# Changing an antibody Fv against an ArnR1-like winged helix domain

Our target was an ArnR1-like winged helix-turn-helix domain-containing protein from Methanothrix: MPSRRSKAQIMSDILEICIDGANKTKIVYDANLNFKMLNSYLDTLTKKGLLHVRNDRSNEYVTTEEGLRILETCRCIDLELGQ

We started from this antibody Fv: VH: QVQLVQSGAEVKKPGSSVKVSCKASGGTFNPAVIGWVRQAPGQGLEWVGSVIPSRGTTNYARKFQGRVTITADKSSNIAYMELTSLRFEDTAVYYCARGEVIEYYEGDDNNAVVIGVWGQGTTVTVSS VL: QSALTQPPSASGSPGQSVTISCTGTYNDVGDDDYVSWYQQHAGKVPKLMIFEVNQRASGVPDRFSGSKSGNTASLTVSGLQAEDEADYYCSSDAERITTWVFGGGTKLTVL

The two are predicted to dock like this:
Amino acid sequence: MPSRRSKAQIMSDILEICIDGANKTKIVYDANLNFKMLNSYLDTLTKKGLLHVRNDRSNEYVTTEEGLRILETCRCIDLELGQ
Amino acid sequence: QVQLVQSGAEVKKPGSSVKVSCKASGGTFNPAVIGWVRQAPGQGLEWVGSVIPSRGTTNYARKFQGRVTITADKSSNIAYMELTSLRFEDTAVYYCARGEVIEYYEGDDNNAVVIGVWGQGTTVTVSS
Amino acid sequence: QSALTQPPSASGSPGQSVTISCTGTYNDVGDDDYVSWYQQHAGKVPKLMIFEVNQRASGVPDRFSGSKSGNTASLTVSGLQAEDEADYYCSSDAERITTWVFGGGTKLTVL
């Protein structure tokens, strides 16, 4: 089996997926995560203020301004390392 | 309901390659995981690899890494599995199958992938 | 991935109950992990019977039931009938939805 992704990589993937809003079903497929793993990450990212739950749909997650800054930082690190 | 129709049986020589197709009819692949599972004569189910057609994301069982390539063309609703450097032990029925996340209405979260639709299978025979 | 262990065979007489086990490591079949069961008659494609440990797929008779305790999932077939003779495979969750994990299968014989 391929090696597991790091927690940082998984969180970065979710933040990118949710830039324009995504429900759990979209995130499951786009992040290639099982449901139980996804719920743990969504809880963490929401509590840290990196994701926001859109009240008018209850199940859509949107990357916050702070989430976007964290994501851009990850991209810059990848570019500097020649990724 | 989506049905999966696979290409026909193949007879191949050791060292050659085979490419099996899997077409969705009665709907589209998405959202789904398309997996390939083989079954050698008298043996159990063995996962070969999968693709998420919406993103092209793939994953392969370690045993097949380096010999298998799985692709999907979401515009045509066809997935492919190509297995190279064939050996006698690759003789098997190769199934494509559609996995999906089951969602419950109200109060439930998304659940594990379940494999609800299987293709009819493609027999690949490797003989000299 | 860790292997899921099933007995290679099971048997029962018509009308009896038979239970097929599926044992994994904690990571494969733990308190939080879901298990599915697939039925395959000889020469046929597999068919989903049970998902999420104990939920019957559409059209599956209620004499098929699933349960889990610790790292062992169980499929119970009550009121055993001749058409229940088949191979049965368990499957469990993996971190990635692209990774599929199957048990080795159990041949159920109706005596």

Let's look first at the site. It combined helical residues, including V28, Y29, D30, F35, K36 and M37, with two loops, M1 to R5 and N32 to N34. The starting VH gathered around Y29, while CDR-L3 of VL lay against both loops. I'll label antibody residues VH or VL, numbered sequentially along each chain; unlabelled residues belong to the target.

Every structure and outcome here is a computed prediction, plausible but never checked by measurement.

## VL T98H

VL T98 packed against N32 and hydrogen-bonded to it through both side chain and backbone. The histidine mutant was expected to bind less tightly than the starting design, our current lead. It had no reliable pose, but a bulky ring may have been unable to replace a small hydroxyl group so close to N32.

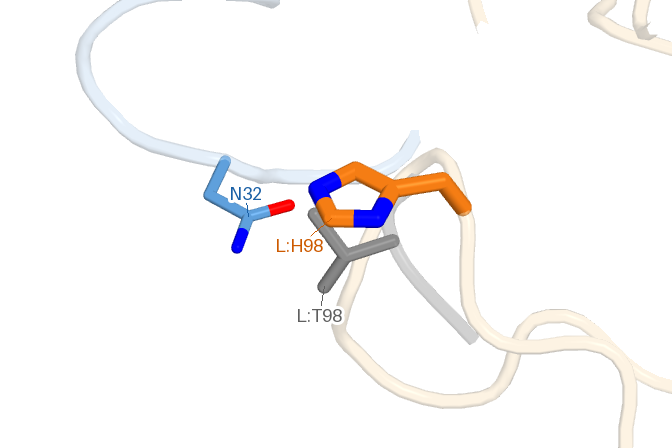
VL T98H beside N32, with the old side chain gray, the new one orange and target residues blue. These views use one predicted model apiece and draw its polar contacts as dashes; the discussion ignores those that don't recur across predictions.

## VH P31I/N110Y and VL E95W

VH P31 rested on Y29, and VH N110 grazed F35. VL E95 made a salt bridge with R4, packed on M37 and shared a backbone hydrogen bond with N34. In simulations, this mutant was predicted to bind less favorably than the current lead. Its placement was uncertain. Losing the salt bridge could have mattered, though any of the changes might have been responsible.

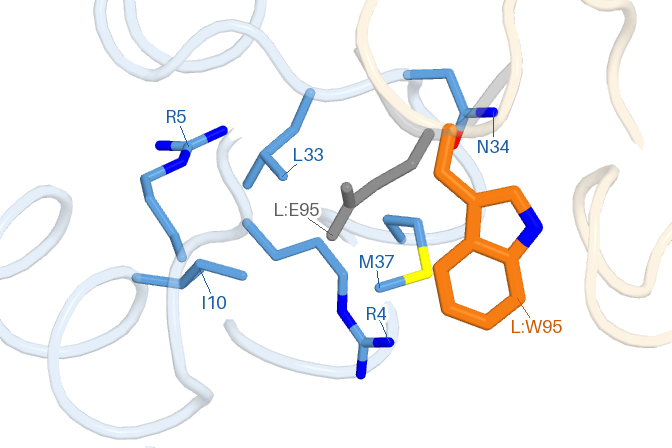
VL E95W with target R4, R5, N34 and M37.

## VH A112V

VH A112, in CDR-H3, had no steady contact with the target. According to the prediction, the valine mutant bound far better, and it became the current lead.

The valine only brushed F35, while hydrogen bonds from VH V101 to Y29 and VH E103 to T25 disappeared. These contacts don't explain the gain. Perhaps the branched side chain steadied the loop.

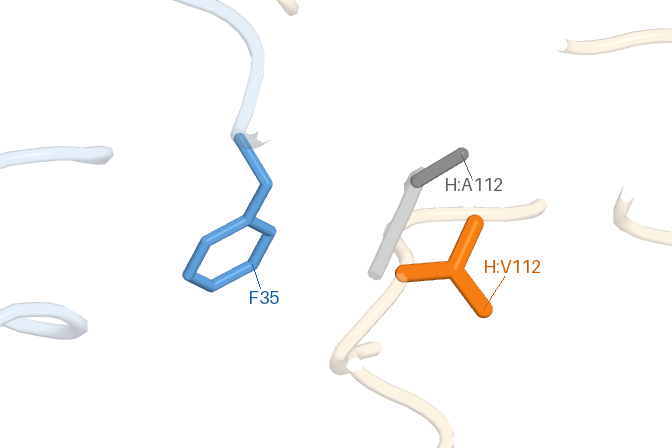
VH A112V near target F35.

## VL D93S/A94N/E95L

VL D93 lightly touched N34, and the backbone of VL A94 hydrogen-bonded to it. VL E95 now made its salt bridge with R5, also bonding to the backbones of R5 and N34. The computed verdict on this mutant was strongly detrimental. No dependable pose emerged. Removing two acids from a loop facing a basic patch was a plausible cause.

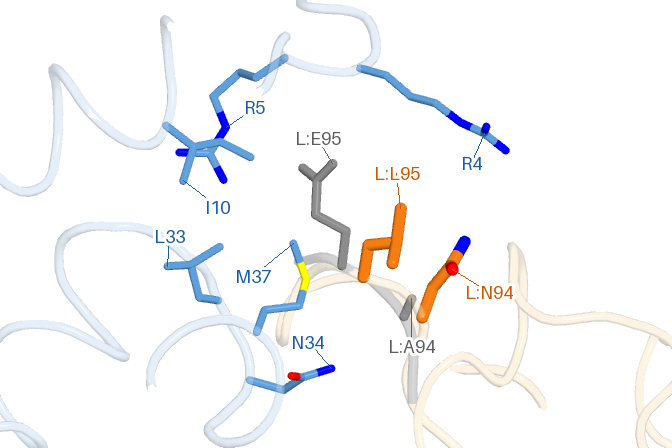
VL E95L and VL A94N with target R4, R5, N34 and M37.

## VH V33A

VH V33 packed against the ring of Y29. The alanine mutant was expected to bind less tightly than the current lead. Alanine still reached Y29, and VH P31 picked up T25, but VL R96 lost its packing on R5 and VL I97 its packing on N34. The smaller side chain probably supported the ring less well, letting the interface settle differently.

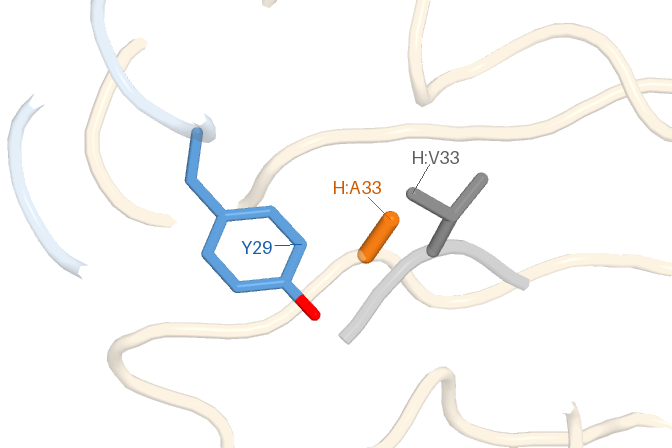
VH V33A against target Y29.

## VL R96D

VL R96 hydrogen-bonded to the backbone of S3 and packed on N32 and R5, despite sharing the positive charge of R5. In the modelled complex, the aspartate mutant bound far less favorably than the current lead.

Aspartate kept only the N32 packing. Next door, VL E95 lost its R5 salt bridge, its N34 backbone bond and its contact with M37. Arginine's reach and hydrogen bonding apparently outweighed the repulsion.

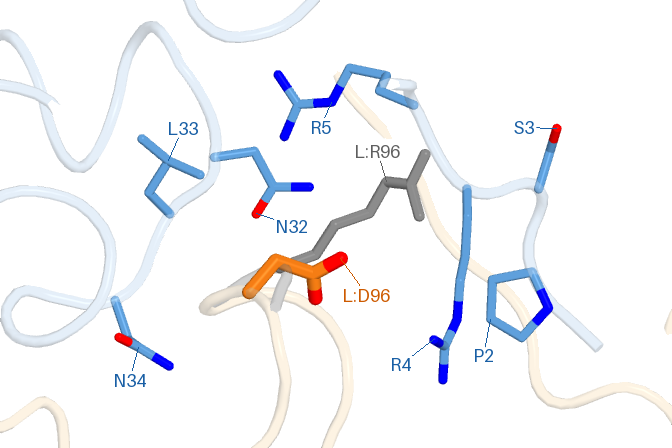
VL R96D with target S3, R5 and N32.

## VH P31M and VL I97R

VH P31 lay on Y29. VL I97 nestled among V28, Y29, N32 and N34, with a backbone hydrogen bond to N32. According to the prediction, this mutant bound far worse than the current lead. Its pose was unresolved. Burying a charge where isoleucine had fitted would likely be costly, but the methionine may have contributed too.

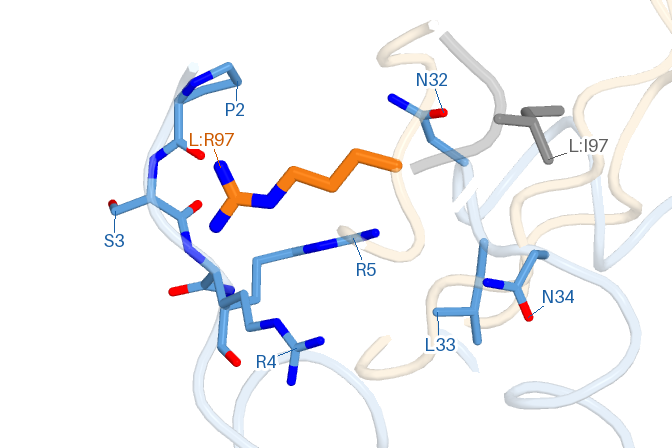
VL I97R laid onto the earlier design's pose, with target R5, N32 and N34.

## VL R96L

Here leucine replaced the arginine that touched S3, R5 and N32. The computed verdict was strongly detrimental. Leucine packed only on N32, and the salt bridge from VL E95 to R5 disappeared, although VH S54 gained a hydrogen bond to D30. Hydrophobic bulk seemed no substitute for a long side chain able to bond to the S3 backbone.

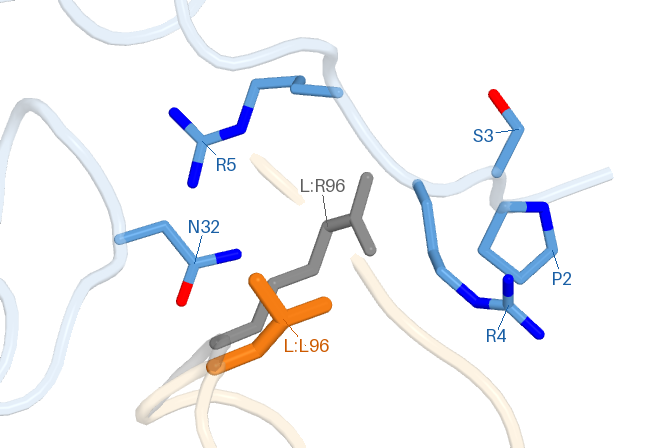
VL R96L with target S3, R5 and N32.

## VL E95W/I97Y

These aromatics replaced VL E95, the partner of R5, and VL I97, which packed beside V28 and Y29. The mutant was expected to bind far less tightly than the current lead. It could not be placed with confidence. Large rings may have crowded both positions, and the acid was gone as well.

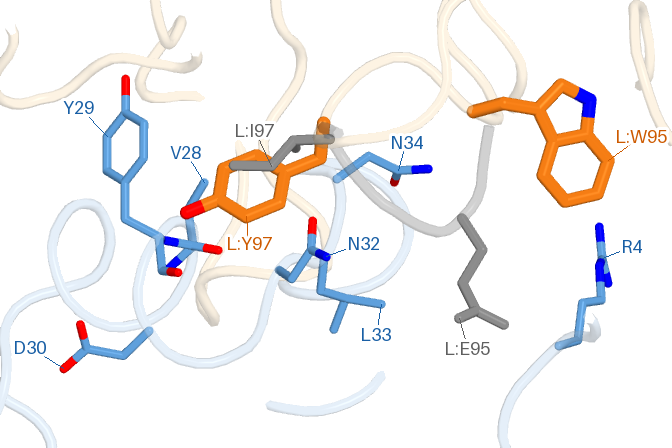
VL E95W/I97Y laid onto the earlier design's pose, with target R4, V28, Y29, N32 and N34.

## VL N27I/V29D/R96N

VL N27 and VL V29, in CDR-L1, made no lasting target contacts, whereas VL R96 reached S3, R5 and N32. In simulations, this mutant was predicted to bind far less favorably than the current lead.

The new CDR-L1 residues stayed clear of the target, and asparagine at VL 96 retained only N32. VL E95 switched its salt bridge from R5 to R4 and let go of M37 and the N34 backbone. The resemblance to VL R96D pointed toward the lost arginine, without proving it.

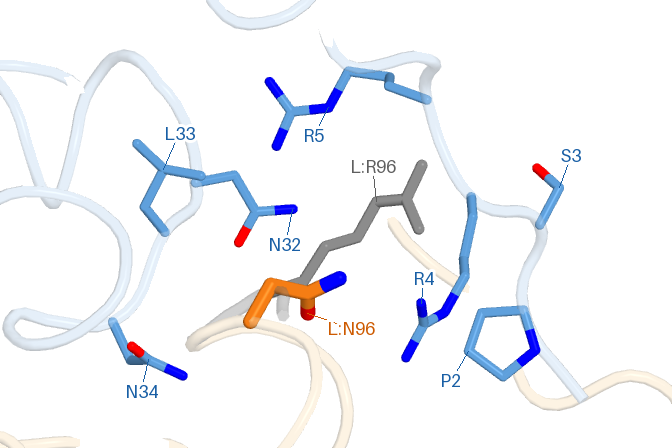
VL R96N with target S3, R4, R5 and N32.

## VH V101L and VL T99V

VH V101 packed on Y29, and VL T99 on M1. According to the prediction, this mutant bound better, and we carried both changes into the current lead.

The leucine packed on F35, and the new valine covered both M1 and P2. VH N59 gained a hydrogen bond to N32, while VH V33 slipped off Y29. Each new side chain offered more nonpolar surface to a nonpolar partner, so either could have helped.

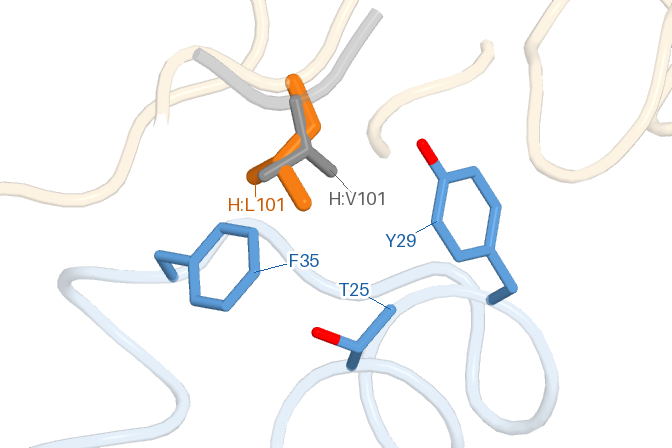
VH V101L with target T25, Y29 and F35.

## VL R96G

This change removed the whole side chain that had contacted S3, R5 and N32. The computed verdict was strongly detrimental. Glycine only skimmed N32, L33, N34 and M37, and the pose shifted. New backbone bonds formed to L33 and N34, but VH I52 and VH N59 lost N32, and VL D32 lost its bond to K36. The arginine had probably helped position both chains.

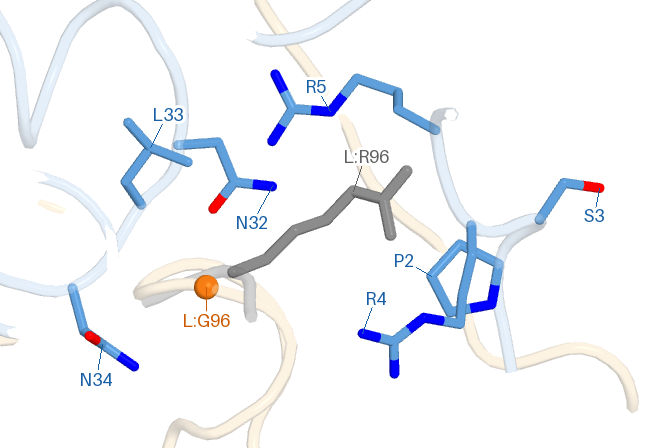
VL R96G with target S3, R5, N32, L33 and N34.

## VL N27I

In the current lead, VL N27 just brushed R4. The isoleucine mutant was expected to bind about equally well, and we did not keep it. Isoleucine made no steady contact, suggesting that this peripheral position contributed little. That also made it an unlikely cause of the earlier VL N27I/V29D/R96N result.

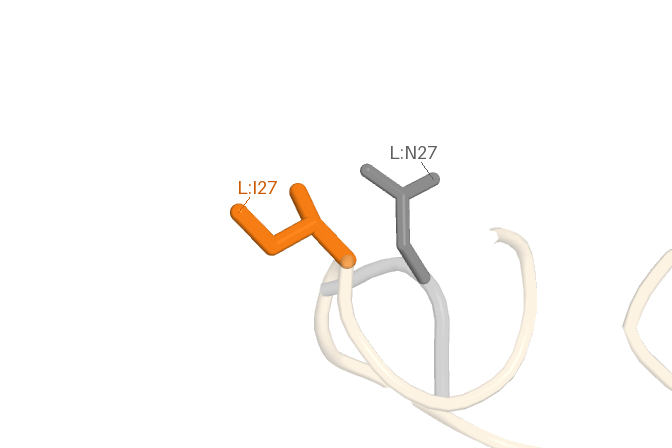
VL N27I, with no target residue close enough to be drawn.

## VH P31I and VL R96G/V101I

VH P31 packed on Y29, VL R96 engaged S3, R5 and N32, and VL V101 touched M1. In the modelled complex, this mutant bound far less favorably than the current lead.

The pose moved again. VH I31 made a backbone hydrogen bond to Y29, VL G96 grazed N32 through N34, and VL I101 lost touch with the target. VL D28 gained a salt bridge with R4, but VH I52 and VH N59 released N32. The glycine, so costly alone, was probably enough to explain this.

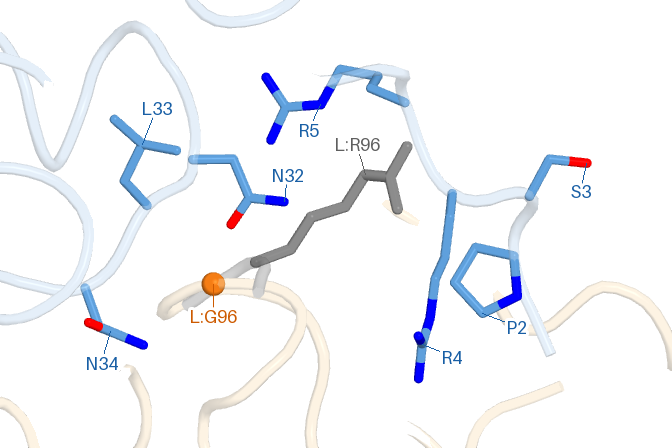
VL R96G with target S3, R5, N32, L33 and N34.

## VL E95L

VL E95 packed on R4, R5, I10 and M37, made a salt bridge with R5, and bonded to the backbones of R5 and N34. According to the prediction, the leucine mutant bound far worse than the current lead. No trustworthy pose remained. This time the change stood alone, and it suggested that the carboxylate was needed despite the nonpolar neighbors.

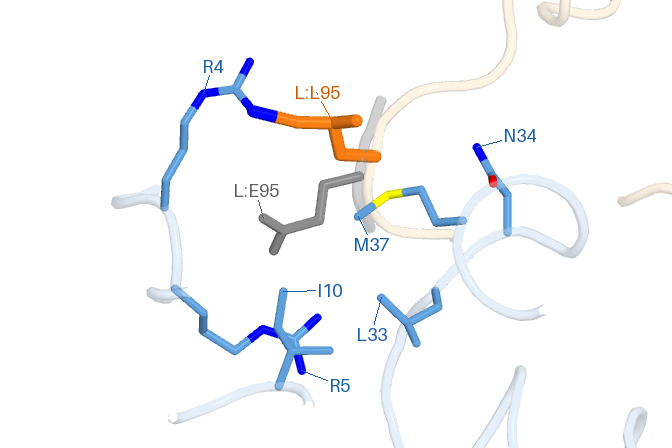
VL E95L with target R4, R5, I10, N34 and M37.

## VH I52V

VH I52, in CDR-H2, spanned Y29 and N32. The computed verdict on the valine mutant was detrimental. Valine kept Y29 but no longer reached N32, and although VH V33 returned to Y29, that did not compensate. One extra carbon apparently let isoleucine bridge the helix and the loop.

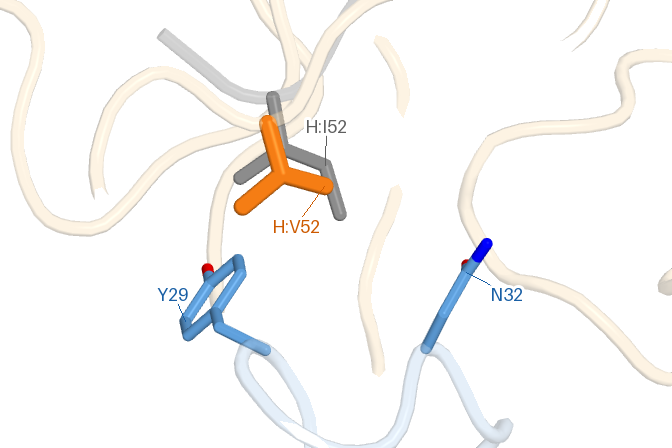
VH I52V with target Y29 and N32.

## VH N111Y and VL Y34P/A94S

VH N111 packed on F35, VL Y34 packed on K36, and the backbone of VL A94 bonded to N34. This mutant was expected to bind more tightly, and it became the current lead with all three changes.

The new tyrosine packed on F35, the serine preserved the backbone bond, and the proline made no steady contact. K36 gave up its bond to VL D32 and formed a salt bridge with VL E52. Aromatic packing or better access to K36 might explain the gain; we could not separate them.

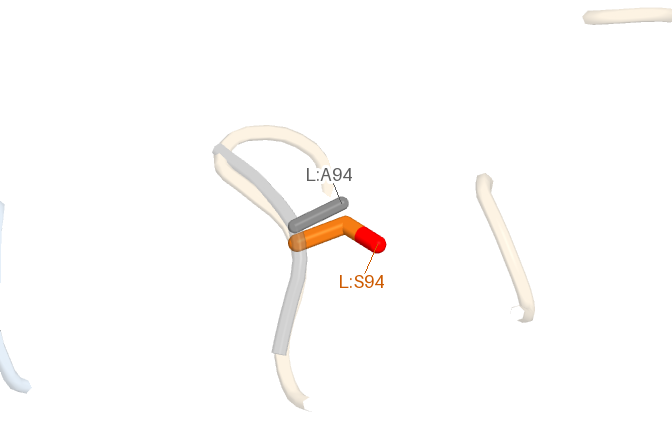
VL A94S, with no target residue close enough to be drawn.

## VH L101V/D109Y

VH L101 now packed on both Y29 and F35, while VH D109 lightly touched K24 and the target's N59. In simulations, this mutant was predicted to bind about as favorably as the current lead, which we retained. Valine reached both rings, and tyrosine found no steady partner. Unless the changes cancelled, either aliphatic residue seemed adequate at VH 101.

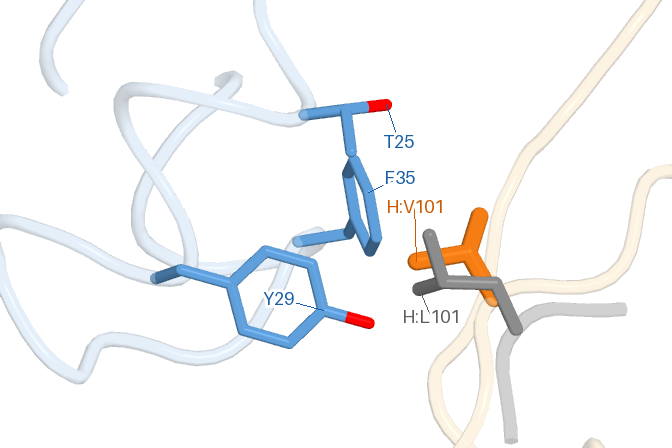
VH L101V with target T25, Y29 and F35.

## What this target wants from a binder

The best design overall carried VH V101L/N111Y/A112V and VL Y34P/A94S/T99V. It had a confidently modelled interface and was predicted to bind far better than the start.

Its sequence was: VH: QVQLVQSGAEVKKPGSSVKVSCKASGGTFNPAVIGWVRQAPGQGLEWVGSVIPSRGTTNYARKFQGRVTITADKSSNIAYMELTSLRFEDTAVYYCARGELIEYYEGDDNYVVVIGVWGQGTTVTVSS VL: QSALTQPPSASGSPGQSVTISCTGTYNDVGDDDPVSWYQQHAGKVPKLMIFEVNQRASGVPDRFSGSKSGNTASLTVSGLQAEDEADYYCSSDSERITVWVFGGGTKLTVL

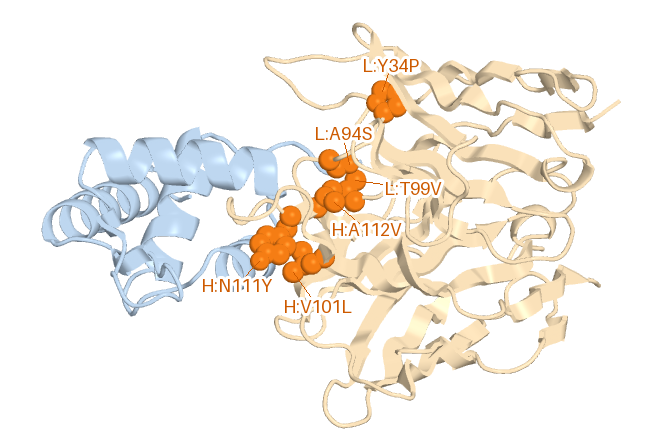
The final complex, with the target pale blue, the binder pale orange and side chains that differ from the start shown as orange spheres.

So what should you take away? The predictions favored preserving the core of CDR-L3: an acid at VL 95 for R5, arginine at VL 96 to reach the S3 backbone, and a small hydrogen-bonding threonine at VL 98 for N32. They also favored isoleucine at VL 97 beside V28 and Y29, though it was only ever replaced alongside other changes.

Around Y29 and F35, they favored nonpolar packing, with valine at VH 33, isoleucine at VH 52, and leucine or valine at VH 101. Valine at VH 112 gave the clearest predicted gain from a single change, for reasons the contacts left open. Tyrosine at VH 111 against F35, valine at VL 99 against M1 and P2, and salt bridges from VL E52 and VL D93 to K36 all featured in the best design, but their individual worth was untested.

The predictions argued against shrinking the side chains around Y29 at VH 33 and VH 52, putting bulky rings into the CDR-L3 core, or trading its charges for hydrophobic groups. Above all, they favored keeping VL R96: even beside another arginine, it did better than every replacement tried.